The target is the outer-membrane lipoprotein carrier protein.

Target sequence: MPKFQNSAYIAVMLISLFGFDLSIKATNDTFNINDYLNGINTLKAGFKQTIFSSSNEAIDYSEGLIWLKKPEQILWEFQRPNIKKIILNGENLSIYDANLNQLLIVPYTDQYQSSLASILINNNNLEAFYEIHSKINDGEFYTVTLFQKKNDSLFTKIEITISEMLIHKLKLWDSSGQSISIVLDNVKMNISLLDSSFKFIPPKGVDIFDQRK

Starting minibinder sequence: MKILKKVSKFLSKKEKKLFKELEKQEEKYLKKMKESGNDSEKEIEKVELEFFEMFLYLRIFLPPN

Predicted structure:
């Protein structure tokens, strides 16, 4: 009876370990977010953004268009309820607020290790600041989760959802427990975008606060 | 500028410098509103929220210390 009993236990043990290990390995090892992001040179999408309090209550809503062109060009065009533009042009970050009739210009240095721009552009710095986990959910989408390694980045947790090889959603948590949800639609990747799309000429009479000097 | 003051104690060193510049802009804007007579409590709260939102968007794009 020892041989039969040992064989049955070994078979059951191997099936259990095999099934568990295969599920974990297939989920964790098959997708690389850095390779995915490195394959995106341009992006244009509609967005809907919601800011949540630490108690998970919606406190702000915005929608509009996002434009991205490597290297380091982003236009975040808020259209509703308020008109705003956030422009990154590789040297400067500009924020235009139409309601305030103001333009703020800030230098954008190469210290962007943990910013949203660094994540979207991916200059191979993510693993320096985040522990990265990927999994496939129901065979339909990837969830990529980034956990802060040290208490020196703005976001403690970032979740990226990729459906049909397109970025669908980003969710970002800060250290206070507030979160930002960004849902993308009409995503177009690697289309031709002009550099002039990322230039902003303020309307005449805009109050300009230039912090570059 | 009550909203910006409430968040100032949770800021990094770089964030505090930028926050101070935003406070200067807010004060200048509110002063213009008072001089033009458009300084109801409701209008002041709207402006304070707009500047707070501007700061939040800056935090999204700027790294901490």
């Amino acid at each position: 009876m020892p041989k039969f009993q040992n064989s049955a236990y070994i078979a059951v043990m191997l099936i259990s370990l095999f099934g568990f290990d295969l599920s974990i390995k297939a989920t964790n090892d098959t997708f690389n977010i850095n390779d995915y992001l490195n394959g995106i040179n341009t992006l244009k999408a509609g967005f809907k953004q919601t800011i949540f309090s630490s108690s998970n209550e919606a406190i702000d809503y915005s929608e509009g268009l996002i434009w991205l062109k490597k290297p380091e060009q982003i236009l975040w065009e808020f259209q509703r309820p308020n008109i705003k533009k956030i422009i990154l042009n590789g040297e400067n970050l500009s924020i235009y607020d139409a309601n305030l009739n103001q333009l703020l210009i800030v230098p954008y240095t190469d210290q962007y290790q943990s910013s949203l721009a660094s994540i979207l552009i991916n200059n191979n710095n993510l693993e320096a600041f985040y522990e990265i986990h990927s999994k496939i959910n129901d065979g339909e989408f990837y969830t990529v989760t980034l956990f802060q390694k040290k208490n020196d980045s703005l976001f403690t947790k970032i979740e990226i959802t990729i459906s049909e090889m397109l970025i669908h959603k980003l969710k970002l948590w800060d250290s206070s427990g507030q979160s930002i949800s960004i849902v993308l639609d009409n995503v177009k990747m690697n289309i031709s975008l002009l550099d002039s799309s990322f230039k902003f000429i303020p309307p005449k009479g805009v109050d300009i606060f230039d912090q570059r000097k | 500028m009550k909203i910006l003051k409430k968040v100032s104690k949770f800021l990094s060193k770089k964030e505090k410098k930028l926050f101070k510049e935003l406070e200067k802009q807010e004060e200048k804007y509110l002063k213009k509103m008072k001089e033009s007579g458009n300084d109801s409590e409701k209008e002041i709260e709207k402006v304070e929220l707009e500047f707070f939102e501007m700061f939040l968007y800056l935090r999204i794009f700027l790294p901490p210390n």

All structures and binding effects here are predictions from computer models, not measurements.

## Trial 1: L62F

The binder's loop residue Leu62 touches the target's Leu93 and Tyr108. After L62F, does the binder bind more or less avidly? Apparently neither; predicted binding looks unchanged. The ring meets the target's Val106 and Tyr112 instead, probably an even trade. Only improvements enter the parent sequence, the best design so far, so Leu62 stays.

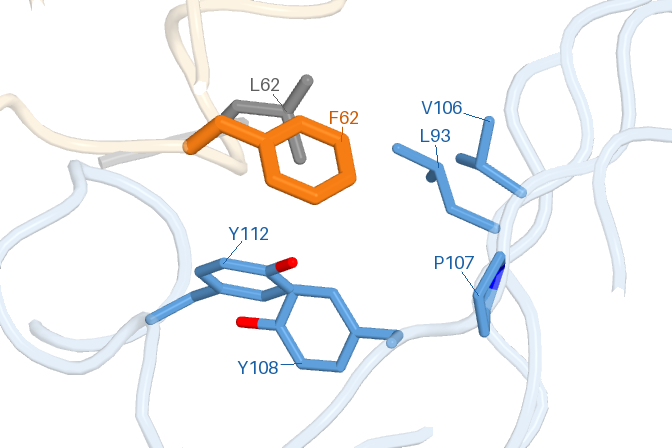
L62F near the target's Leu93, Val106, Tyr108 and Tyr112, with the old side chain gray, the new one orange and target residues blue. Here and below, any dashes link polar atoms that lie close in one sampled model; the description keeps to bonds found in a majority of the models.

## Trial 2: K32R

In the binder's second helix, Lys32 forms a salt bridge with the target's Asp207. Would K32R hurt how the binder sticks? No, the prediction shows no real effect. Arginine makes the same bridge, so either positive side chain seems to serve.

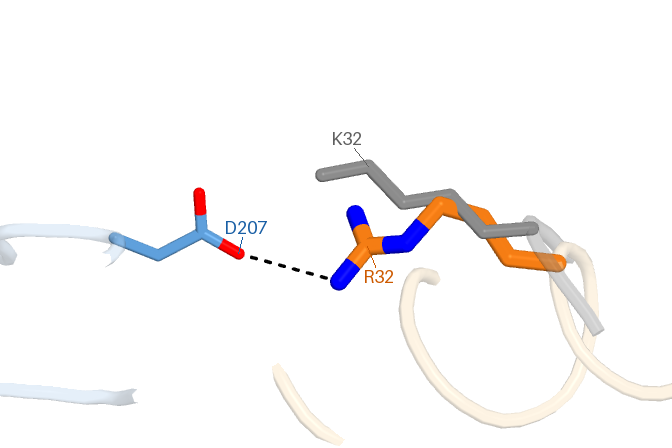
K32R beside the target's Asp207.

## Trial 3: Q25M

Gln25, on the same helix, rests against the target's Phe209. Does Q25M cost us any binding? No, it brings a large predicted gain and enters the parent sequence. Methionine touches the target's Gln102, Leu104 and Phe209, and a backbone hydrogen bond to Gln102 appears. A flexible, nonpolar chain probably suits this greasy patch better than a polar amide.

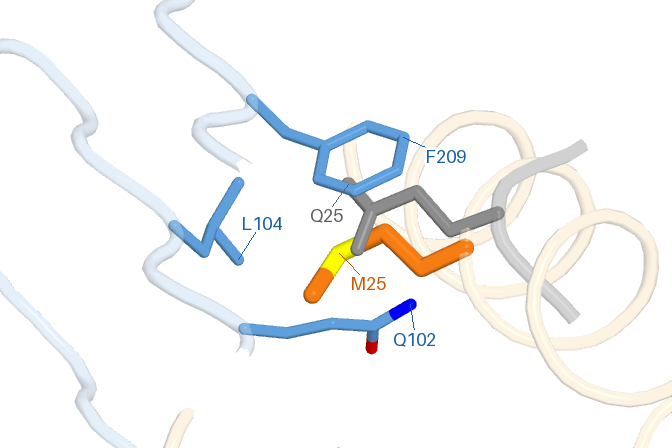
Q25M with the target's Gln102, Leu104 and Phe209.

## Trial 4: F51Y

Phe51, in the binder's third helix, lies against the target's Leu100 and Gln102. Does F51Y compromise binding? It doesn't; it greatly strengthens predicted binding, and the swap is kept. Tyrosine preserves both contacts and hydrogen-bonds to Gln102. The likely advantage is a hydroxyl that finds a partner without sacrificing the ring's fit.

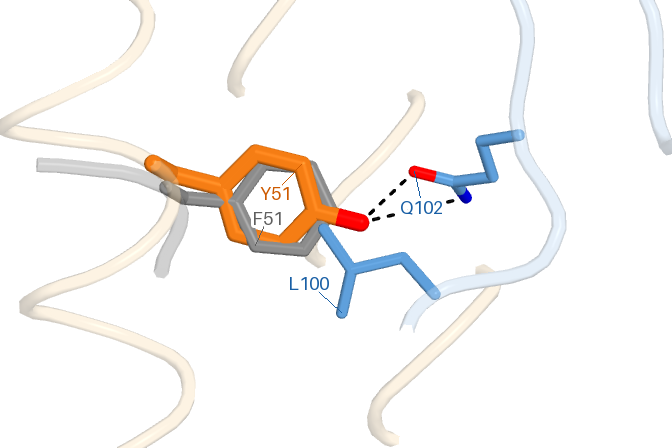
F51Y with the target's Leu100 and Gln102.

## Trial 5: L18Y

The binder's Leu18, in the second helix, contacts the target's Val106. Would you expect L18Y to loosen the hold? No, the modelled hold is about the same. Tyrosine still meets Val106 and adds a hydrogen bond to the target's Tyr112. Such a bond need not pay off, perhaps because it merely replaces one to water.

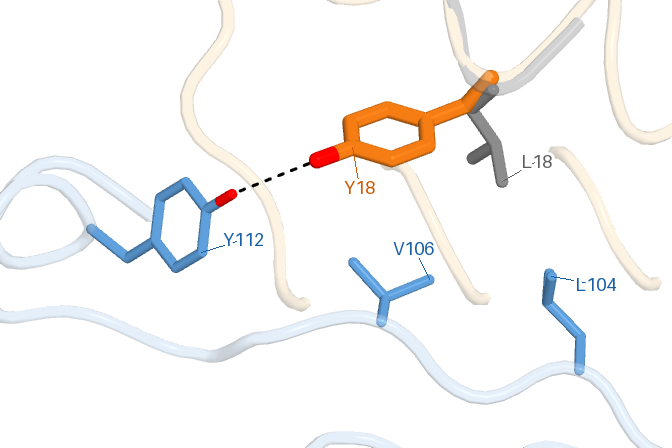
L18Y near the target's Leu104, Val106 and Tyr112.

## Trial 6: M54V

Met54 reaches from the binder's third helix to the target's Ile95. Does M54V give stronger binding than the parent sequence? No, predicted binding weakens, so methionine stays. Valine only grazes the target's Ile95 and Asp97. It is probably too short to fill the space, and its branched shape is also less suited to a helix.

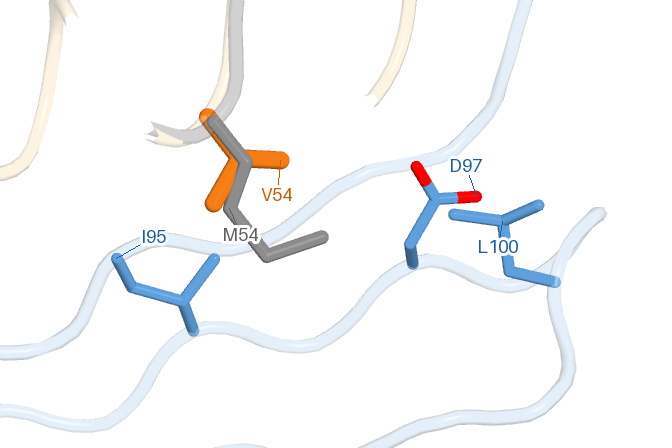
M54V near the target's Ile95, Asp97 and Leu100.

## Trial 7: F52Y

The binder's Phe52, also in the third helix, leans on the target's Gln178. After F52Y, is binding more or less avid? Neither, the model suggests. Tyrosine keeps the contact and hydrogen-bonds to Gln178. The contacts don't explain why the same chemistry helps at position 51 but not here.

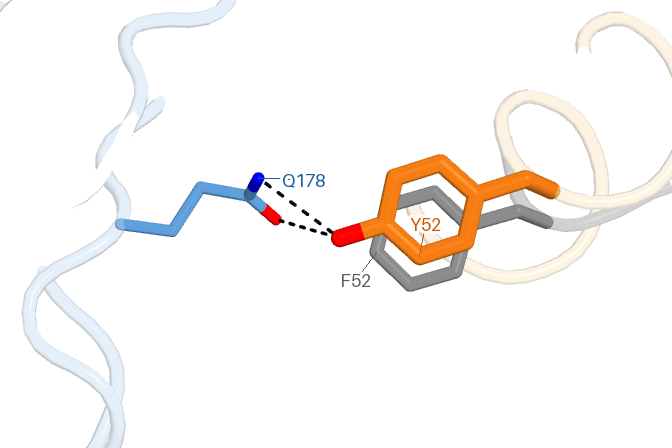
F52Y beside the target's Gln178.

## Trial 8: K14E, E21V and E53K

In the binder's second helix, Lys14 brushes the target's Gln111, while Glu21 touches its Phe209 and hydrogen-bonds to its Gln211. In the third, Glu53 bridges to the target's Lys84 but sits near the like-charged Asp60. Would K14E, E21V and E53K together hurt binding? No, they are predicted to help, and all three join the parent sequence.

Glu14 hydrogen-bonds to the target's Tyr112, and Val21 keeps contact with Gln211. Lys53 reverses the charge pairing, bridging to Asp60 while sitting near Lys84. The new bond or the new pairing may contribute, but no swap can be credited alone.

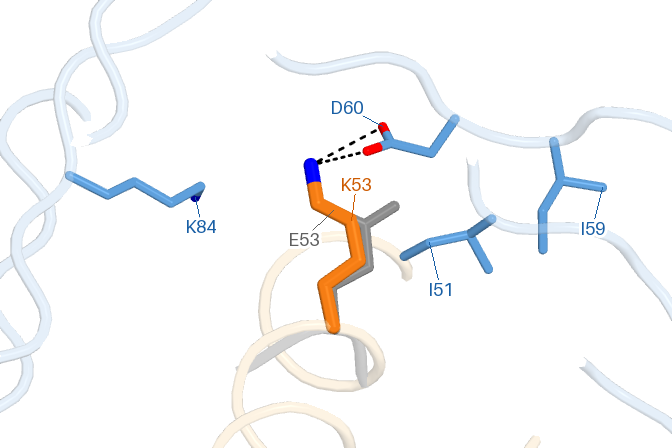
E53K among the target's Ile51, Ile59, Asp60 and Lys84.

## Trial 9: L49F

Leu49, in the binder's third helix, only skims the target's Ile59 and Asp60. Does L49F cost anything? No cost; predicted binding holds. The ring settles against both residues, but the binder's Leu18 and Phe52 lose target contacts, which may cancel any benefit.

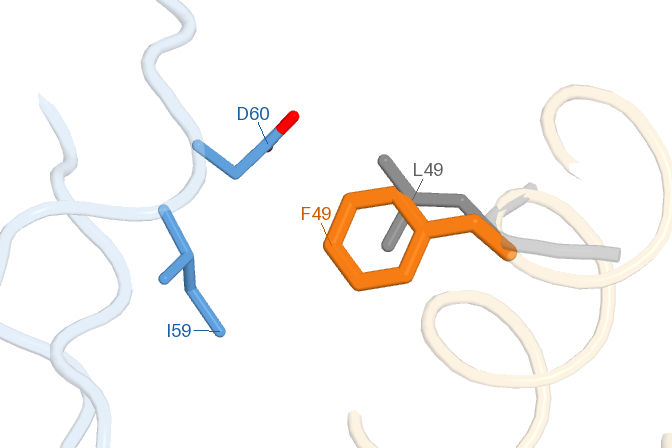
L49F with the target's Ile59 and Asp60.

## Trial 10: Y51T

The binder's Tyr51 touches the target's Leu100 and hydrogen-bonds to its Gln102. Does Y51T compromise binding? Yes, predicted binding suffers, so tyrosine stays. Threonine makes no lasting contact with the target. It too has a hydroxyl, but presumably lacks the ring's reach and surface.

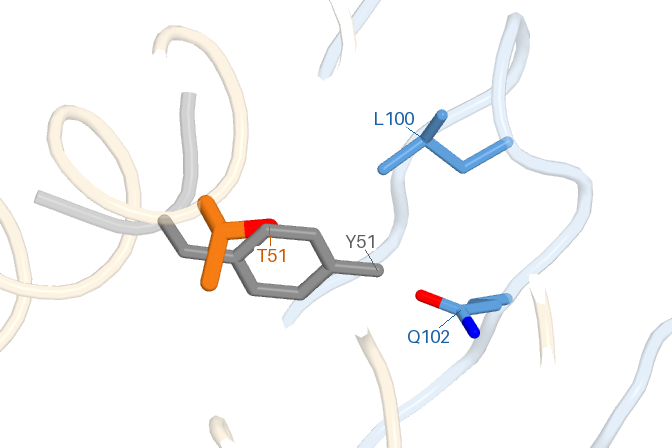
Y51T near the target's Leu100 and Gln102.

## Trial 11: V47A

Val47, in the binder's third helix, has no consistent contact with the target. Would you expect V47A to loosen the hold? No, the computed hold is unchanged. Alanine makes no lasting contact either, so the interface probably has little to lose here.

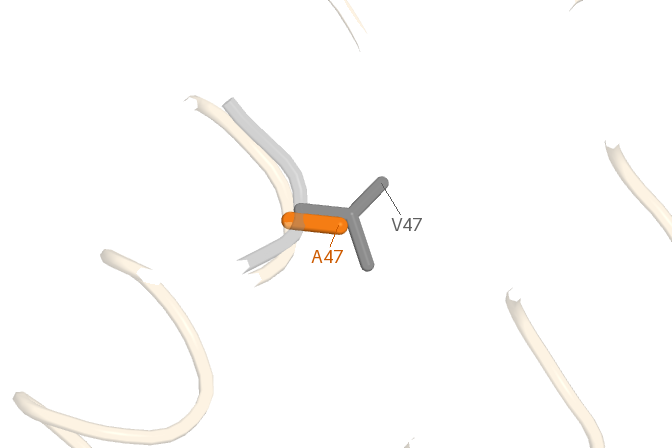
V47A, with no target residue close enough to be drawn.

## Trial 12: S36E, F52Y and R59M

The binder's Ser36 has no regular target partner, and its Phe52 touches the target's Gln178. Its Arg59, late in the third helix, bridges to the target's Asp174, touches Leu154 and hydrogen-bonds to the Ser153 backbone. Do S36E, F52Y and R59M produce stronger binding? No; predicted binding matches the parent sequence.

Glu36 finds no partner, Tyr52 hydrogen-bonds to Asp174 and Gln178, and Met59 lies against the target's Leu154 and Phe155. These new contacts may offset the lost bridge.

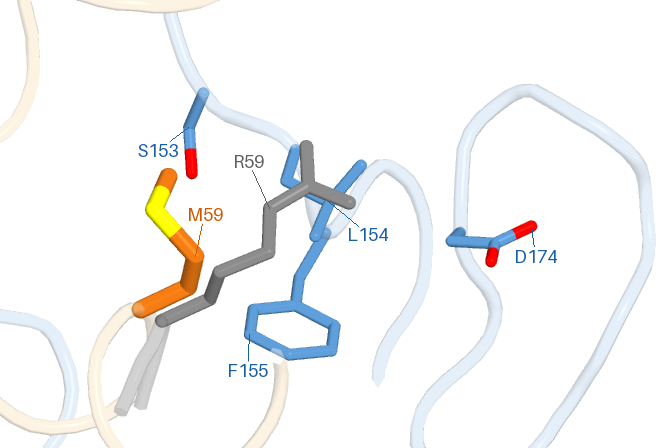
R59M near the target's Ser153, Leu154, Phe155 and Asp174.

## Trial 13: V21E, M25K and Y51F

The binder's Val21 touches the target's Gln211, Met25 meets its Gln102, Leu104 and Phe209, and Tyr51 hydrogen-bonds to its Gln102. After V21E, M25K and Y51F, is binding more or less avid? Far less avid, the model predicts, and the swaps are dropped.

Glu21 shifts to Phe209. Lys25 retains Phe209 and bridges to the target's Asp207, but leaves Gln102 and Leu104, while the binder's Lys28 loses its own Asp207 bridge. Phe51 cannot make tyrosine's hydrogen bond. Earlier trials make positions 25 and 51 likely contributors, though their shares are unknown.

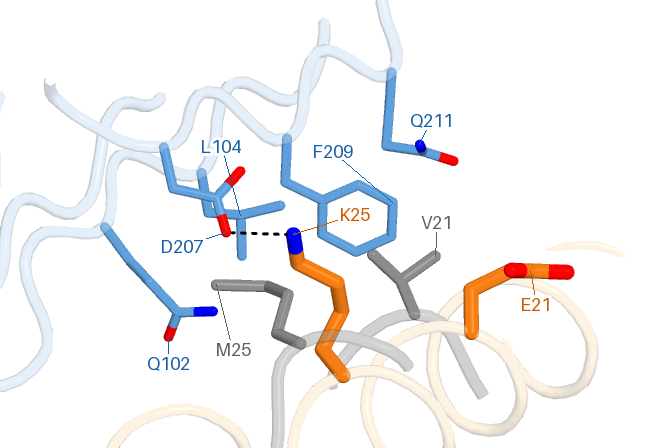
M25K and V21E near the target's Gln102, Leu104, Asp207, Phe209 and Gln211.

## Trial 14: L18W

The binder's Leu18 sits against the target's Val106. Would L18W hurt how the binder sticks? No, little effect is predicted. Tryptophan spreads across the target's Val106, Pro107 and Gln211, but contacts elsewhere fade. As with tyrosine, extra bulk here seems tolerated without being useful.

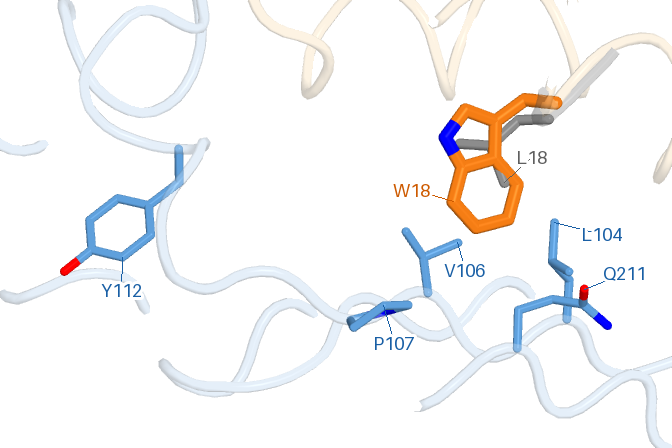
L18W near the target's Val106, Pro107 and Gln211.

## Trial 15: F52V, L56K and R59K

Along the binder's third helix, Phe52 meets the target's Gln178, Leu56 touches its Ile51 and Ile180, and Arg59 bridges to its Asp174. Do F52V, L56K and R59K cost any binding? No, predicted binding holds. Val52 loses contact, and Lys59 lies against the target's Phe155. Lys56 takes over the Asp174 bridge and hydrogen-bonds to Gln178, which may compensate.

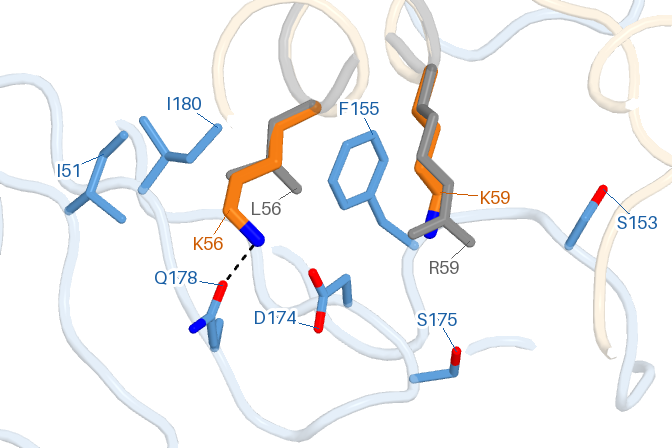
L56K and R59K near the target's Ile51, Phe155, Asp174, Gln178 and Ile180.

## Trial 16: I60W

Near the end of that helix, Ile60 touches the target's Trp76, Phe155 and Leu172, with backbone hydrogen bonds to its Leu116 and Ala117. Does I60W compromise binding? No, modelled binding is intact. Tryptophan keeps Phe155 and the Leu116 bond, reaches the target's Ile51, Leu154 and Ile180, and hydrogen-bonds to its Asp174. It gives up Trp76, Leu172 and the Ala117 bond, apparently an even exchange.

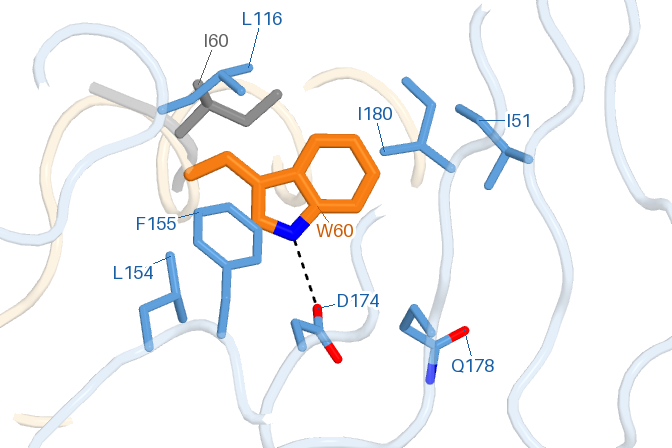
I60W among the target's Ile51, Leu116, Leu154, Phe155, Asp174 and Ile180.

## Trial 17: R59M

The binder's Arg59 engages the target's Ser153, Leu154 and Asp174. Would you expect R59M alone to loosen the hold? No, the predicted hold is unchanged. Methionine again contacts the target's Leu154 and Phe155. With this swap isolated, the salt bridge looks dispensable.

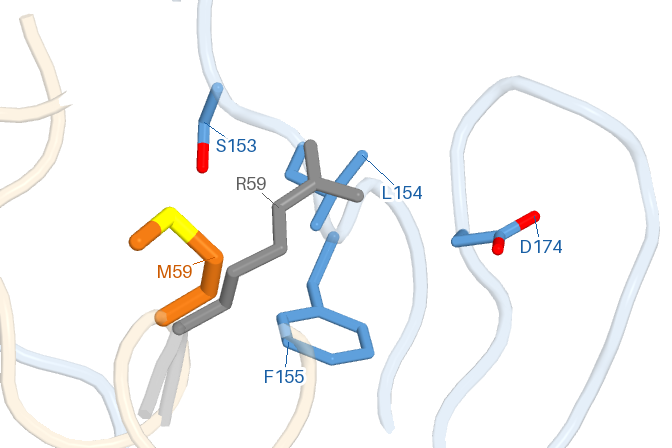
R59M near the target's Ser153, Leu154, Phe155 and Asp174.

## Trial 18: E15Y, R59G and F61M

The binder's Glu15 grazes the target's Ser153 and Leu154, and its Arg59 bridges to the target's Asp174. Its Phe61 nestles among the target's Ile74, Trp76, Ile86, Leu88, Leu93 and Ala117. Do E15Y, R59G and F61M yield stronger binding? No; computed binding matches the parent sequence.

Tyr15 has no lasting contact, and Gly59 scarcely meets the target. Met61 loses Trp76 and Ile86 but keeps the rest, so a flexible nonpolar chain may fill this pocket adequately. Even glycine is tolerated at 59 in this combination, suggesting that side chain contributes little.

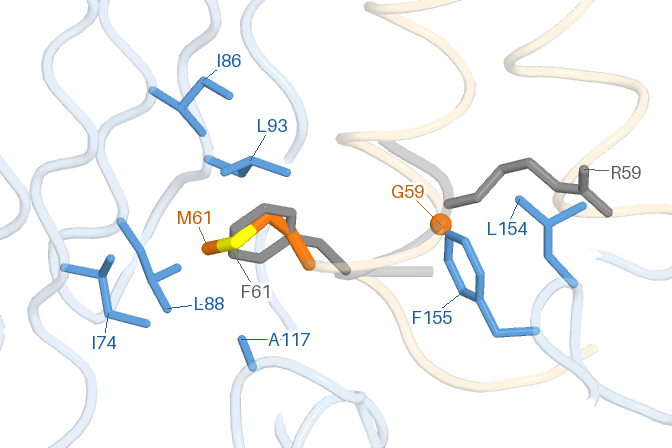
F61M and R59G near the target's Ile74, Ile86, Leu88, Leu93, Ala117, Leu154 and Phe155.

## What this target wants from a binder

The best design comes from trial 8 and carries K14E, E21V, Q25M, F51Y and E53K. Its modelled interface is confident, and its predicted binding is far stronger than at the start.

Final sequence: MKILKKVSKFLSKEEKKLFKVLEKMEEKYLKKMKESGNDSEKEIEKVELEYFKMFLYLRIFLPPN

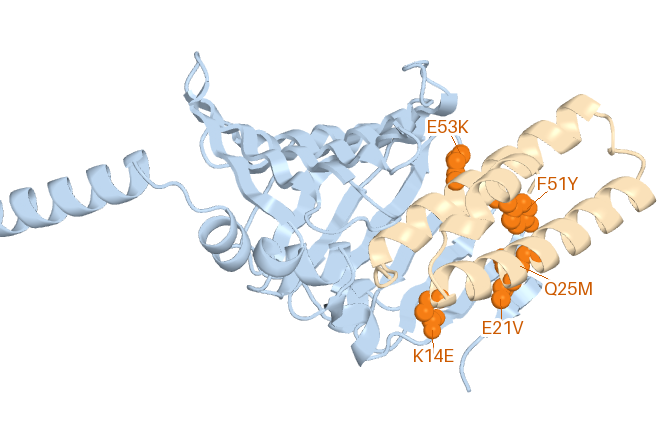
The final complex, with the target pale blue, the binder pale orange and side chains that differ from the start as orange spheres.

The predictions favor methionine at binder position 25, against the target's Leu104 and Phe209, and tyrosine at 51, touching its Leu100 and hydrogen-bonding to its Gln102. They also favor a long nonpolar chain at 54 to reach the target's Ile95. Glu14, Val21 and Lys53 are supported only as a group.

The binder's Tyr57, Leu58, Ile60 and Phe61 cover a largely hydrophobic target surface. Positions 57 and 58 are untested, while 60 and 61 accept the other large nonpolar residues tried. Position 32 takes lysine or arginine opposite the target's Asp207, and position 59 is permissive.

The models argue against shortening 51 or 54, and against combining a charge at 25 with reversions at 21 and 51. Extra bulk at 18, 49 or 62, or a hydroxyl at 52, brings no predicted gain.